Biochemist: A tyrosine on one of the target's helices sits amid hydrophobic and charged neighbours. What is this protein, and what faces it?

Structural biologist: It is a STAS/SEC14 domain-containing protein from Hymenobacter, possibly just one domain, paired with a 92-residue minibinder. All structures and binding effects here are computed, with no binder made or tested.

Biochemist: The target sequence is MNKLVYPYQKSLYFHNSLANIIEHPCRYVQVEWQPTPMFSASLREVHEQLLQLLKESQLSKVLSDNQMMPAIMPHDQDWLATDWAPRAVQESGYRYCAIINPHDVYNRLATTDLVQRVRGSVALRVSHFQDYDSATRWLLSNTMA

The starting binder is SGERFVFFVYDEEVAENIRAFFIANGASPDEVEISGFIDPVTGRTIYRITVPAEFFGLSDALLDEDFLSDEYRELLRYQFDYYPDNYLRYLQ

Predicted starting complex, target first:
Amino acid sequence: MNKLVYPYQKSLYFHNSLANIIEHPCRYVQVEWQPTPMFSASLREVHEQLLQLLKESQLSKVLSDNQMMPAIMPHDQDWLATDWAPRAVQESGYRYCAIINPHDVYNRLATTDLVQRVRGSVALRVSHFQDYDSATRWLLSNTMA
Amino acid sequence: SGERFVFFVYDEEVAENIRAFFIANGASPDEVEISGFIDPVTGRTIYRITVPAEFFGLSDALLDEDFLSDEYRELLRYQFDYYPDNYLRYLQ
């Protein structure tokens, strides 16, 4: 019988104070951000773990749940746009990101600003959503280039 | 090369008045940047304002300026309160 039924079980790959990273085998990587105080070390740890998983899994798709995420400080936004995102696209198959928008207005604006900066530096397709269903449908409708 | 703080408004005239406020209080014109981008949720232009972090102490004085409506004072106060001890620790 088809093995694809069994490989779709999700697993927790990484956890710290700011986020859970969950692998959905053969589909996408999920990042669930938490409403805890933002600081650079934890944020960068999540992103380095995310990159490691993208490399190991060969997945191209990330679902980022930013609903409760605190705002990213400017120096970390610079790091994400100029260092992490280029490395992620170059070193892994990472090509698609679906973002579920923060509920907080400031965090939503900051996220939108960061996305525009990342799009200016790397070939990453990013779309914004209000819920999991729409984000997941969009993410899974994309094919690898 | 120095650290900066970043905040957002929806009105270009307000953004320019904020820029003028910081310049009047010691920032050089080249240090205060305004750039626009589209908010995909509302379709409105958002104006990103970038100021050297050394001027963060002027945030309370900015909030007293007459060109700000009460709505804008609330919006900016919320954003400035987001730069608490963690941001100040980064600058040290």

Each design modifies the current lead, the best so far. What happens with D39E and Y83A? Binder D39, on strand 2, forms a salt bridge with target R108, and Y83, on helix 3, hydrogen-bonds to that target tyrosine, Y106.

Structural biologist: The pair is predicted to diminish binding sharply, and no reliable pose emerges. A longer acid may misalign the bridge, and alanine cannot offer the hydroxyl, but either could be responsible.

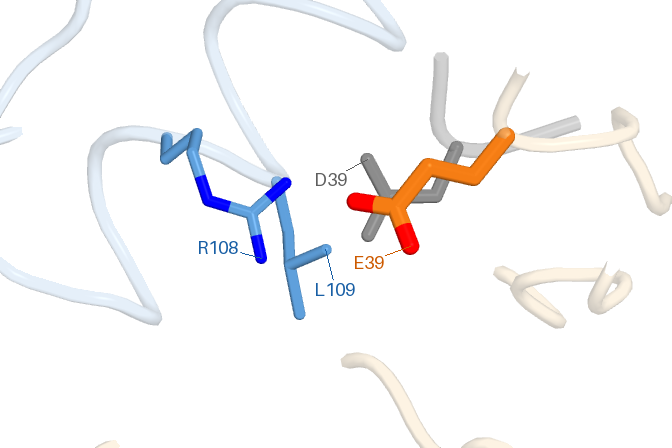
D39E overlaid on the earlier pose near target R108 and L109, with the old side chain gray, the new orange and target residues blue. Dashes in these pictures mark polar contacts in a single prediction; the description keeps to bonds found in a majority of the models.

Biochemist: What about Y10Q, in a binder loop that only grazes target R108 and L109?

Structural biologist: The score is essentially unchanged, so the starting design stays. Q10 makes no lasting contact, though binder E3 gains a hydrogen bond to target H75. The tyrosine probably contributes little.

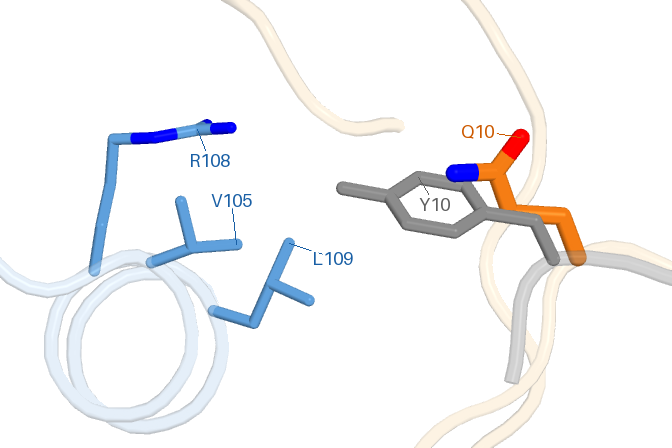
Y10Q beside target V105, R108 and L109.

Biochemist: And F8N with Y87F? F8, on strand 1, rests against target Y106, L109, A110 and D113, while Y87, on helix 3, touches target M73.

Structural biologist: This is expected to be a much weaker binder, and its placement is uncertain. Small, polar asparagine seems a poor match for that largely hydrophobic patch, although Y87F may share the blame.

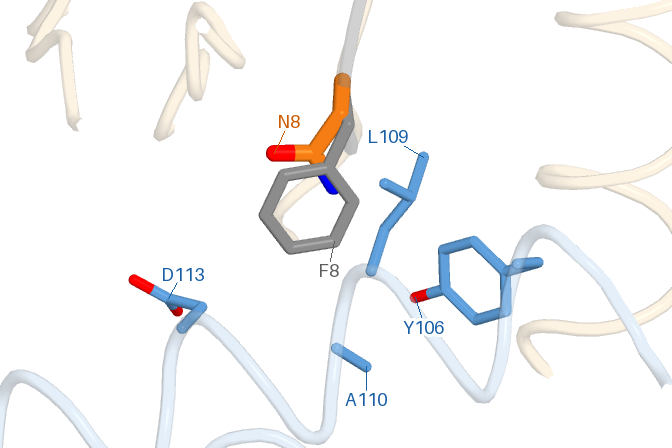
F8N overlaid on the earlier pose near target Y106, L109, A110 and D113.

Biochemist: V6 on strand 1 contacts target P74, and its backbone hydrogen-bonds to target Y106. How does V6A fare?

Structural biologist: It is far inferior by the score, with no dependable pose. Alanine has the same backbone groups, so I suspect lost packing or its poorer fit to a strand.

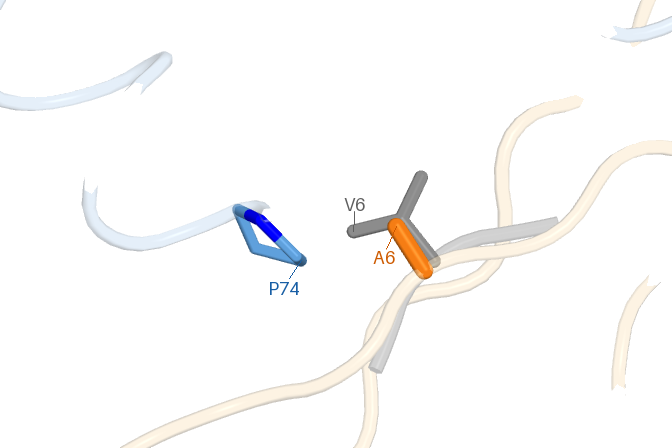
V6A beside target P74.

Biochemist: R48, on strand 3, lies against target D113 and forms a salt bridge with it, close to the like charge of target R117. What does R48N do?

Structural biologist: Predicted binding falls steeply, and the model cannot settle on a pose. Asparagine presumably lacks the reach and charge to pair with D113.

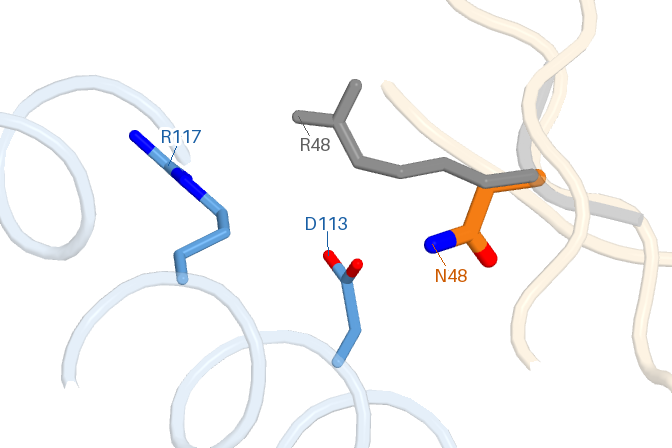
R48N overlaid on the earlier pose near target D113 and R117.

Biochemist: How about F8Y, adding a hydroxyl to the ring that covers target Y106, L109, A110 and D113?

Structural biologist: It is superior by the score and becomes the current lead. Y8 keeps that packing and hydrogen-bonds to D113, which likely explains the gain, even though binder Y87 loses its hold on target M73.

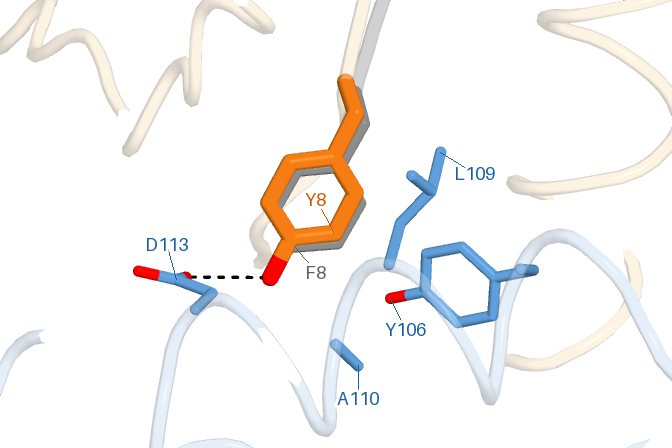
F8Y among target Y106, L109, A110 and D113.

Biochemist: What if R48K replaces the arginine that pairs with target D113 near R117?

Structural biologist: That is predicted to boost binding, and it carries forward. Lysine preserves the packing and salt bridge, while the close approach to R117 disappears. It plausibly keeps the attraction with less repulsion.

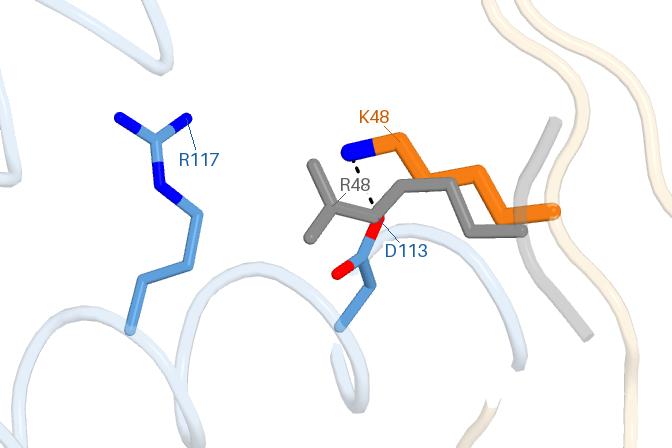
R48K beside target D113 and R117.

Biochemist: Take Y8F with Y82F. Y8 hydrogen-bonds to target D113. Y82, on helix 3, hydrogen-bonds to the backbone of target A71 and leans on A71 and Y106.

Structural biologist: The result is far inferior by the score. Both rings still pack, but both hydrogen bonds vanish. Their combined loss may be the cause, though I cannot divide the cost here.

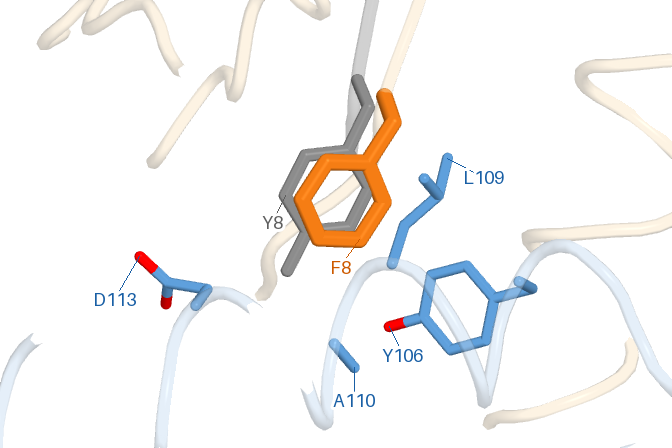
Y8F among target Y106, L109, A110 and D113.

Biochemist: And F37Q with Y90F? F37, on strand 2, covers target T112, D113 and Q116. Y90, on helix 3, meets target M73 and H75.

Structural biologist: A much weaker binder is expected, with no trustworthy pose. Glutamine gives up a broad nonpolar face, a plausible cause, but Y90 loses its hydroxyl at the same time.

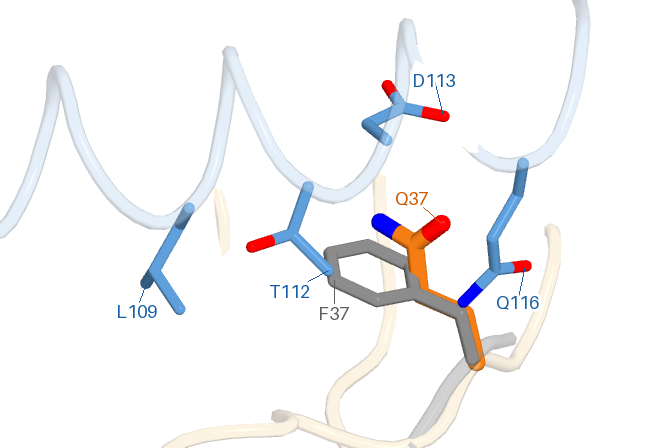
F37Q overlaid on the earlier pose near target L109, T112, D113 and Q116.

Biochemist: R4 on strand 1 forms a salt bridge with target D78, as K48 does with target D113. What comes of R4W plus K48T?

Structural biologist: Together they are predicted to diminish binding greatly, leaving the pose unresolved. Neither replacement can pair its charge with an aspartate. That fits the R48N result, without isolating the role of R4.

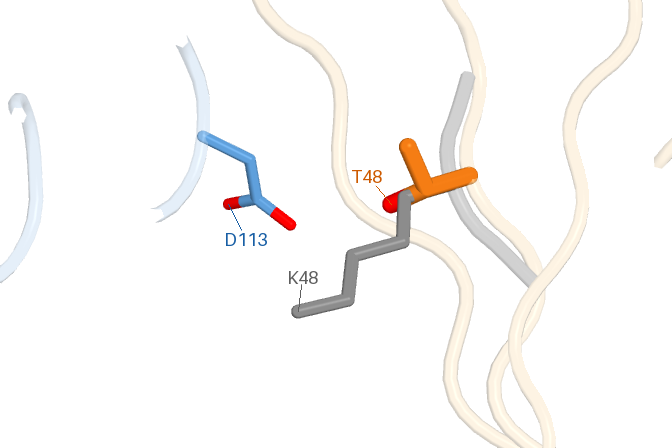
K48T overlaid on the earlier pose near target D113.

Biochemist: What about E3S and Y87I? Loop residue E3 touches and hydrogen-bonds to target H75, while Y87 now just brushes target P74.

Structural biologist: By the score, that design is inferior. S3 has no stable contact, and I87 only skims target M73. Serine may be too short to reach H75, though the substitutions are not separated.

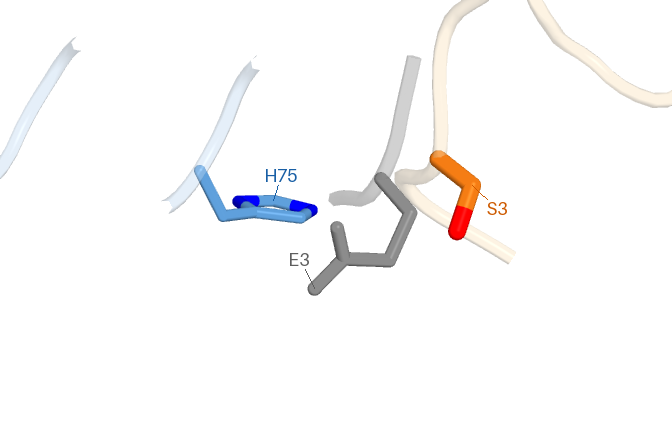
E3S beside target H75.

Biochemist: Y8 packs against target Y106, L109 and A110 and hydrogen-bonds to D113. How does Y8L compare?

Structural biologist: It is expected to be a far weaker binder, without a credible pose. Hydrophobicity alone seems insufficient, as leucine lacks the flat ring as well as the hydroxyl.

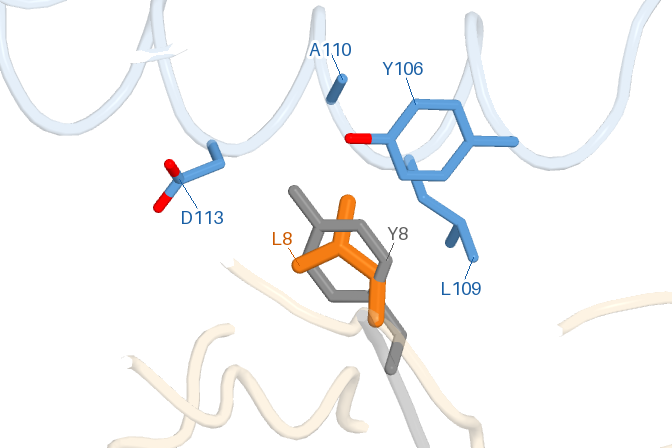
Y8L among target Y106, L109, A110 and D113.

Biochemist: And Y8E, facing those same target residues?

Structural biologist: Predicted binding drops heavily, and the binder cannot be placed reliably. Glutamate would bring a negative charge into a nonpolar patch beside D113, which probably repels it.

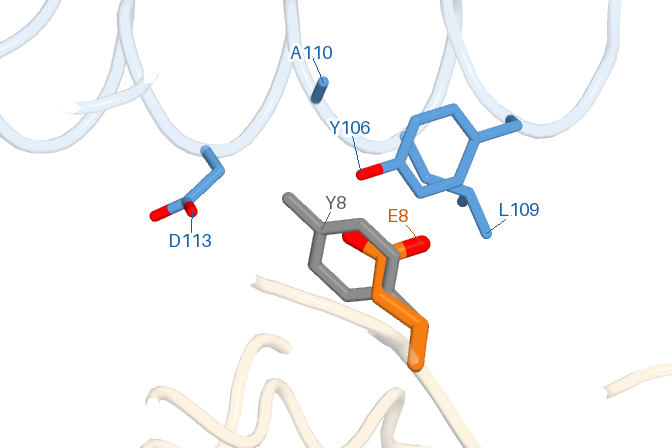
Y8E overlaid on the earlier pose near target Y106, L109, A110 and D113.

Biochemist: Consider Y82S with Y87K. Y82 hydrogen-bonds to target A71 and packs against it and Y106, and Y87 grazes target P74.

Structural biologist: The combination is predicted to diminish binding. S82 scarcely reaches target D104, and K87 holds no contact. Binder Y83 also loses its hydrogen bond to Y106, and Y90 its packing against target H75, suggesting that helix 3 sits more loosely.

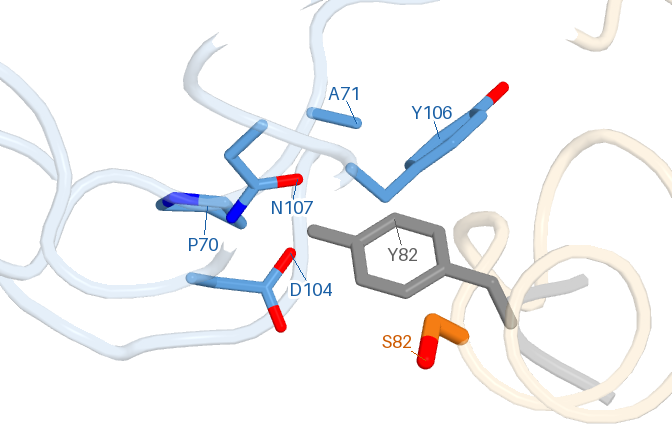
Y82S near target P70, A71, D104, Y106 and N107.

Biochemist: What does F37A do by itself, at the ring covering target T112, D113 and Q116?

Structural biologist: It is greatly inferior by the score, and no convincing pose remains. This isolates position 37, where a methyl group apparently cannot replace the ring's packing.

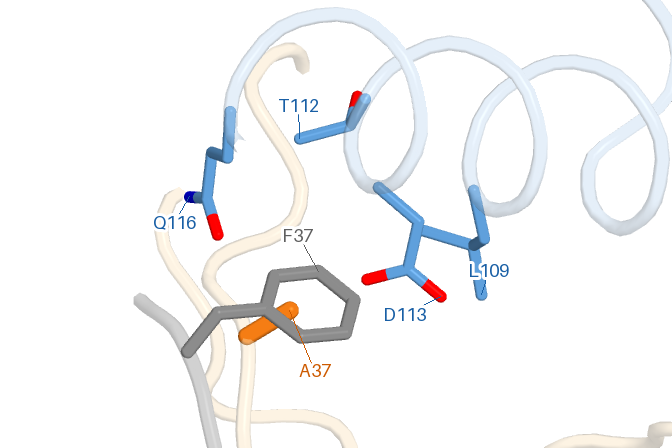
F37A near target L109, T112, D113 and Q116.

Biochemist: How about Y78H with Y87I? Y78, on helix 3, hydrogen-bonds to target D104, and Y87 lightly touches target P74.

Structural biologist: This is expected to be a stronger binder, and both substitutions enter the current lead. H78 keeps the hydrogen bond and packs against D104, while I87 makes no steady contact. Binder Y82 trades its A71 hydrogen bond for contacts with D104, and Y90 leaves target M73. The smaller histidine may let the helix settle differently, but I87 could contribute.

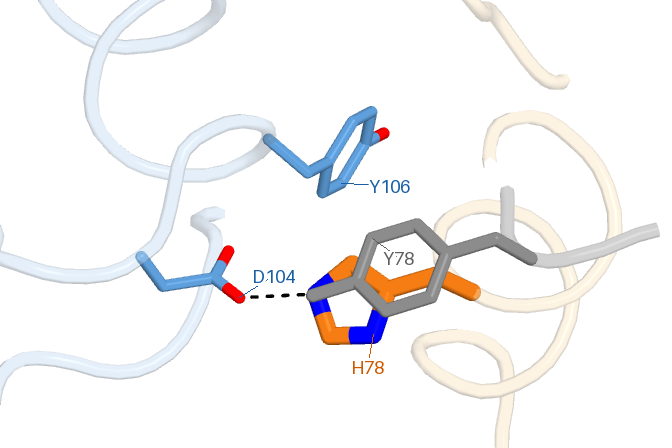
Y78H beside target D104 and Y106.

Biochemist: And Y82K with Y83E? Y82 now contacts target A71, D104, Y106 and N107, hydrogen-bonding to D104 and N107. Y83 rests on target M73 and P74.

Structural biologist: The pair is superior by the score, so both carry forward. K82 forms a salt bridge with D104 and lies against Y106, and E83 hydrogen-bonds to Y106. These polar links may outweigh the lost packing, including that between binder V6 and P74.

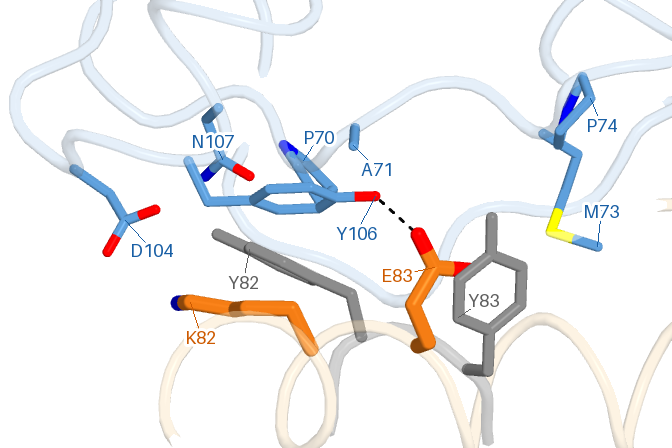
Y82K and Y83E near target P70, A71, M73, P74, D104, Y106 and N107.

Biochemist: S35, on strand 2, has no persistent target contact. What does S35L change?

Structural biologist: Predicted binding stays about level, and the current lead stands. Leucine makes no stable contact either, so its extra surface probably goes unused.

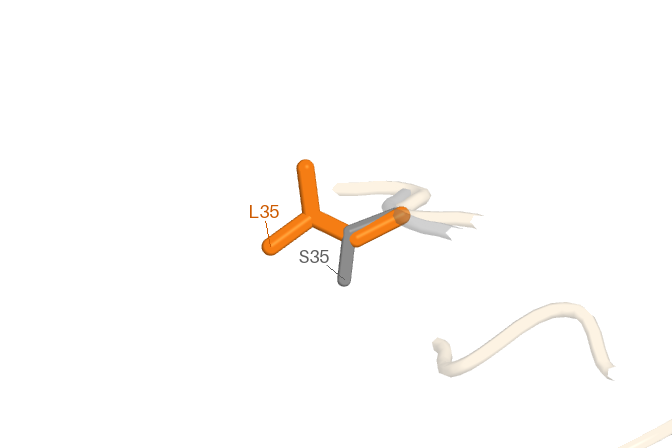
S35L, with no target residue close enough to draw.

Biochemist: What about G2P, Y8F, I38Y and E83Y together? Loop residue G2 has no regular partner, and I38 on strand 2 grazes target T112. Y8 fills its patch and hydrogen-bonds to target D113, while E83 hydrogen-bonds to target Y106.

Structural biologist: They are predicted to boost binding, and all are kept. P2 stays clear of the target. F8 loses D113 but still covers Y106, L109 and A110. The Y38 backbone hydrogen-bonds to target Q116, and Y83 keeps the Y106 bond while packing against P74 and Y106. Binder F37 gains target L109, and P40 loses T112. The added packing may offset the missing hydroxyl, but no single substitution can be credited.

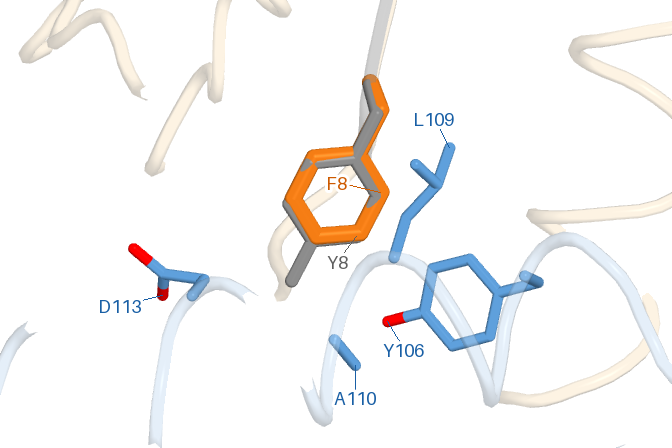
Y8F among target Y106, L109, A110 and D113.

Biochemist: Which design is best overall?

Structural biologist: That one, which is far superior to the start by the score and has a confidently predicted interface. It carries G2P, I38Y, R48K, Y78H, Y82K and Y87I, with F8 and Y83 restored.

Its sequence is SPERFVFFVYDEEVAENIRAFFIANGASPDEVEISGFYDPVTGRTIYKITVPAEFFGLSDALLDEDFLSDEYRELLRHQFDKYPDNILRYLQ

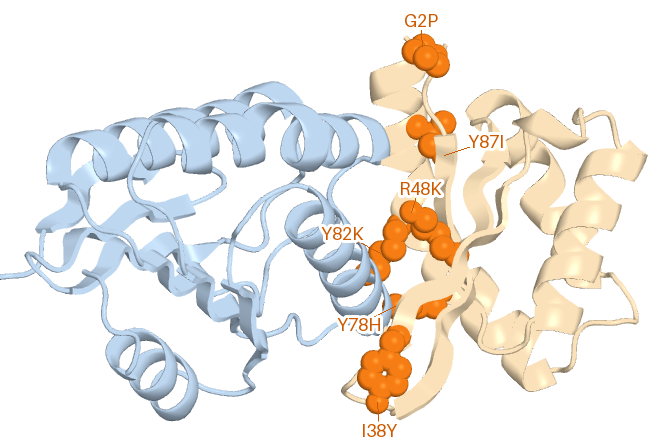
The final complex, with the target pale blue, the binder pale orange and side chains differing from the start as orange spheres.

Biochemist: So what does this target want from a binder?

Structural biologist: The predictions favor an aromatic ring at binder position 8 over target Y106, L109 and A110, phenylalanine at 37 against the same helix, and valine at 6 near target P74. At 48 they favor a positive charge for target D113, with lysine ahead of arginine.

On helix 3, the favored combination has H78 and K82 engaging target D104, and Y83 packing and hydrogen-bonding against Y106. Binder E3, R4 and D39 meet target H75, D78 and R108, though their support comes only from paired substitutions. The tested changes at 10 and 35 matter little. The predictions argue against shrinking V6 or F37, removing the ring at 8, or putting a short, neutral side chain at 48.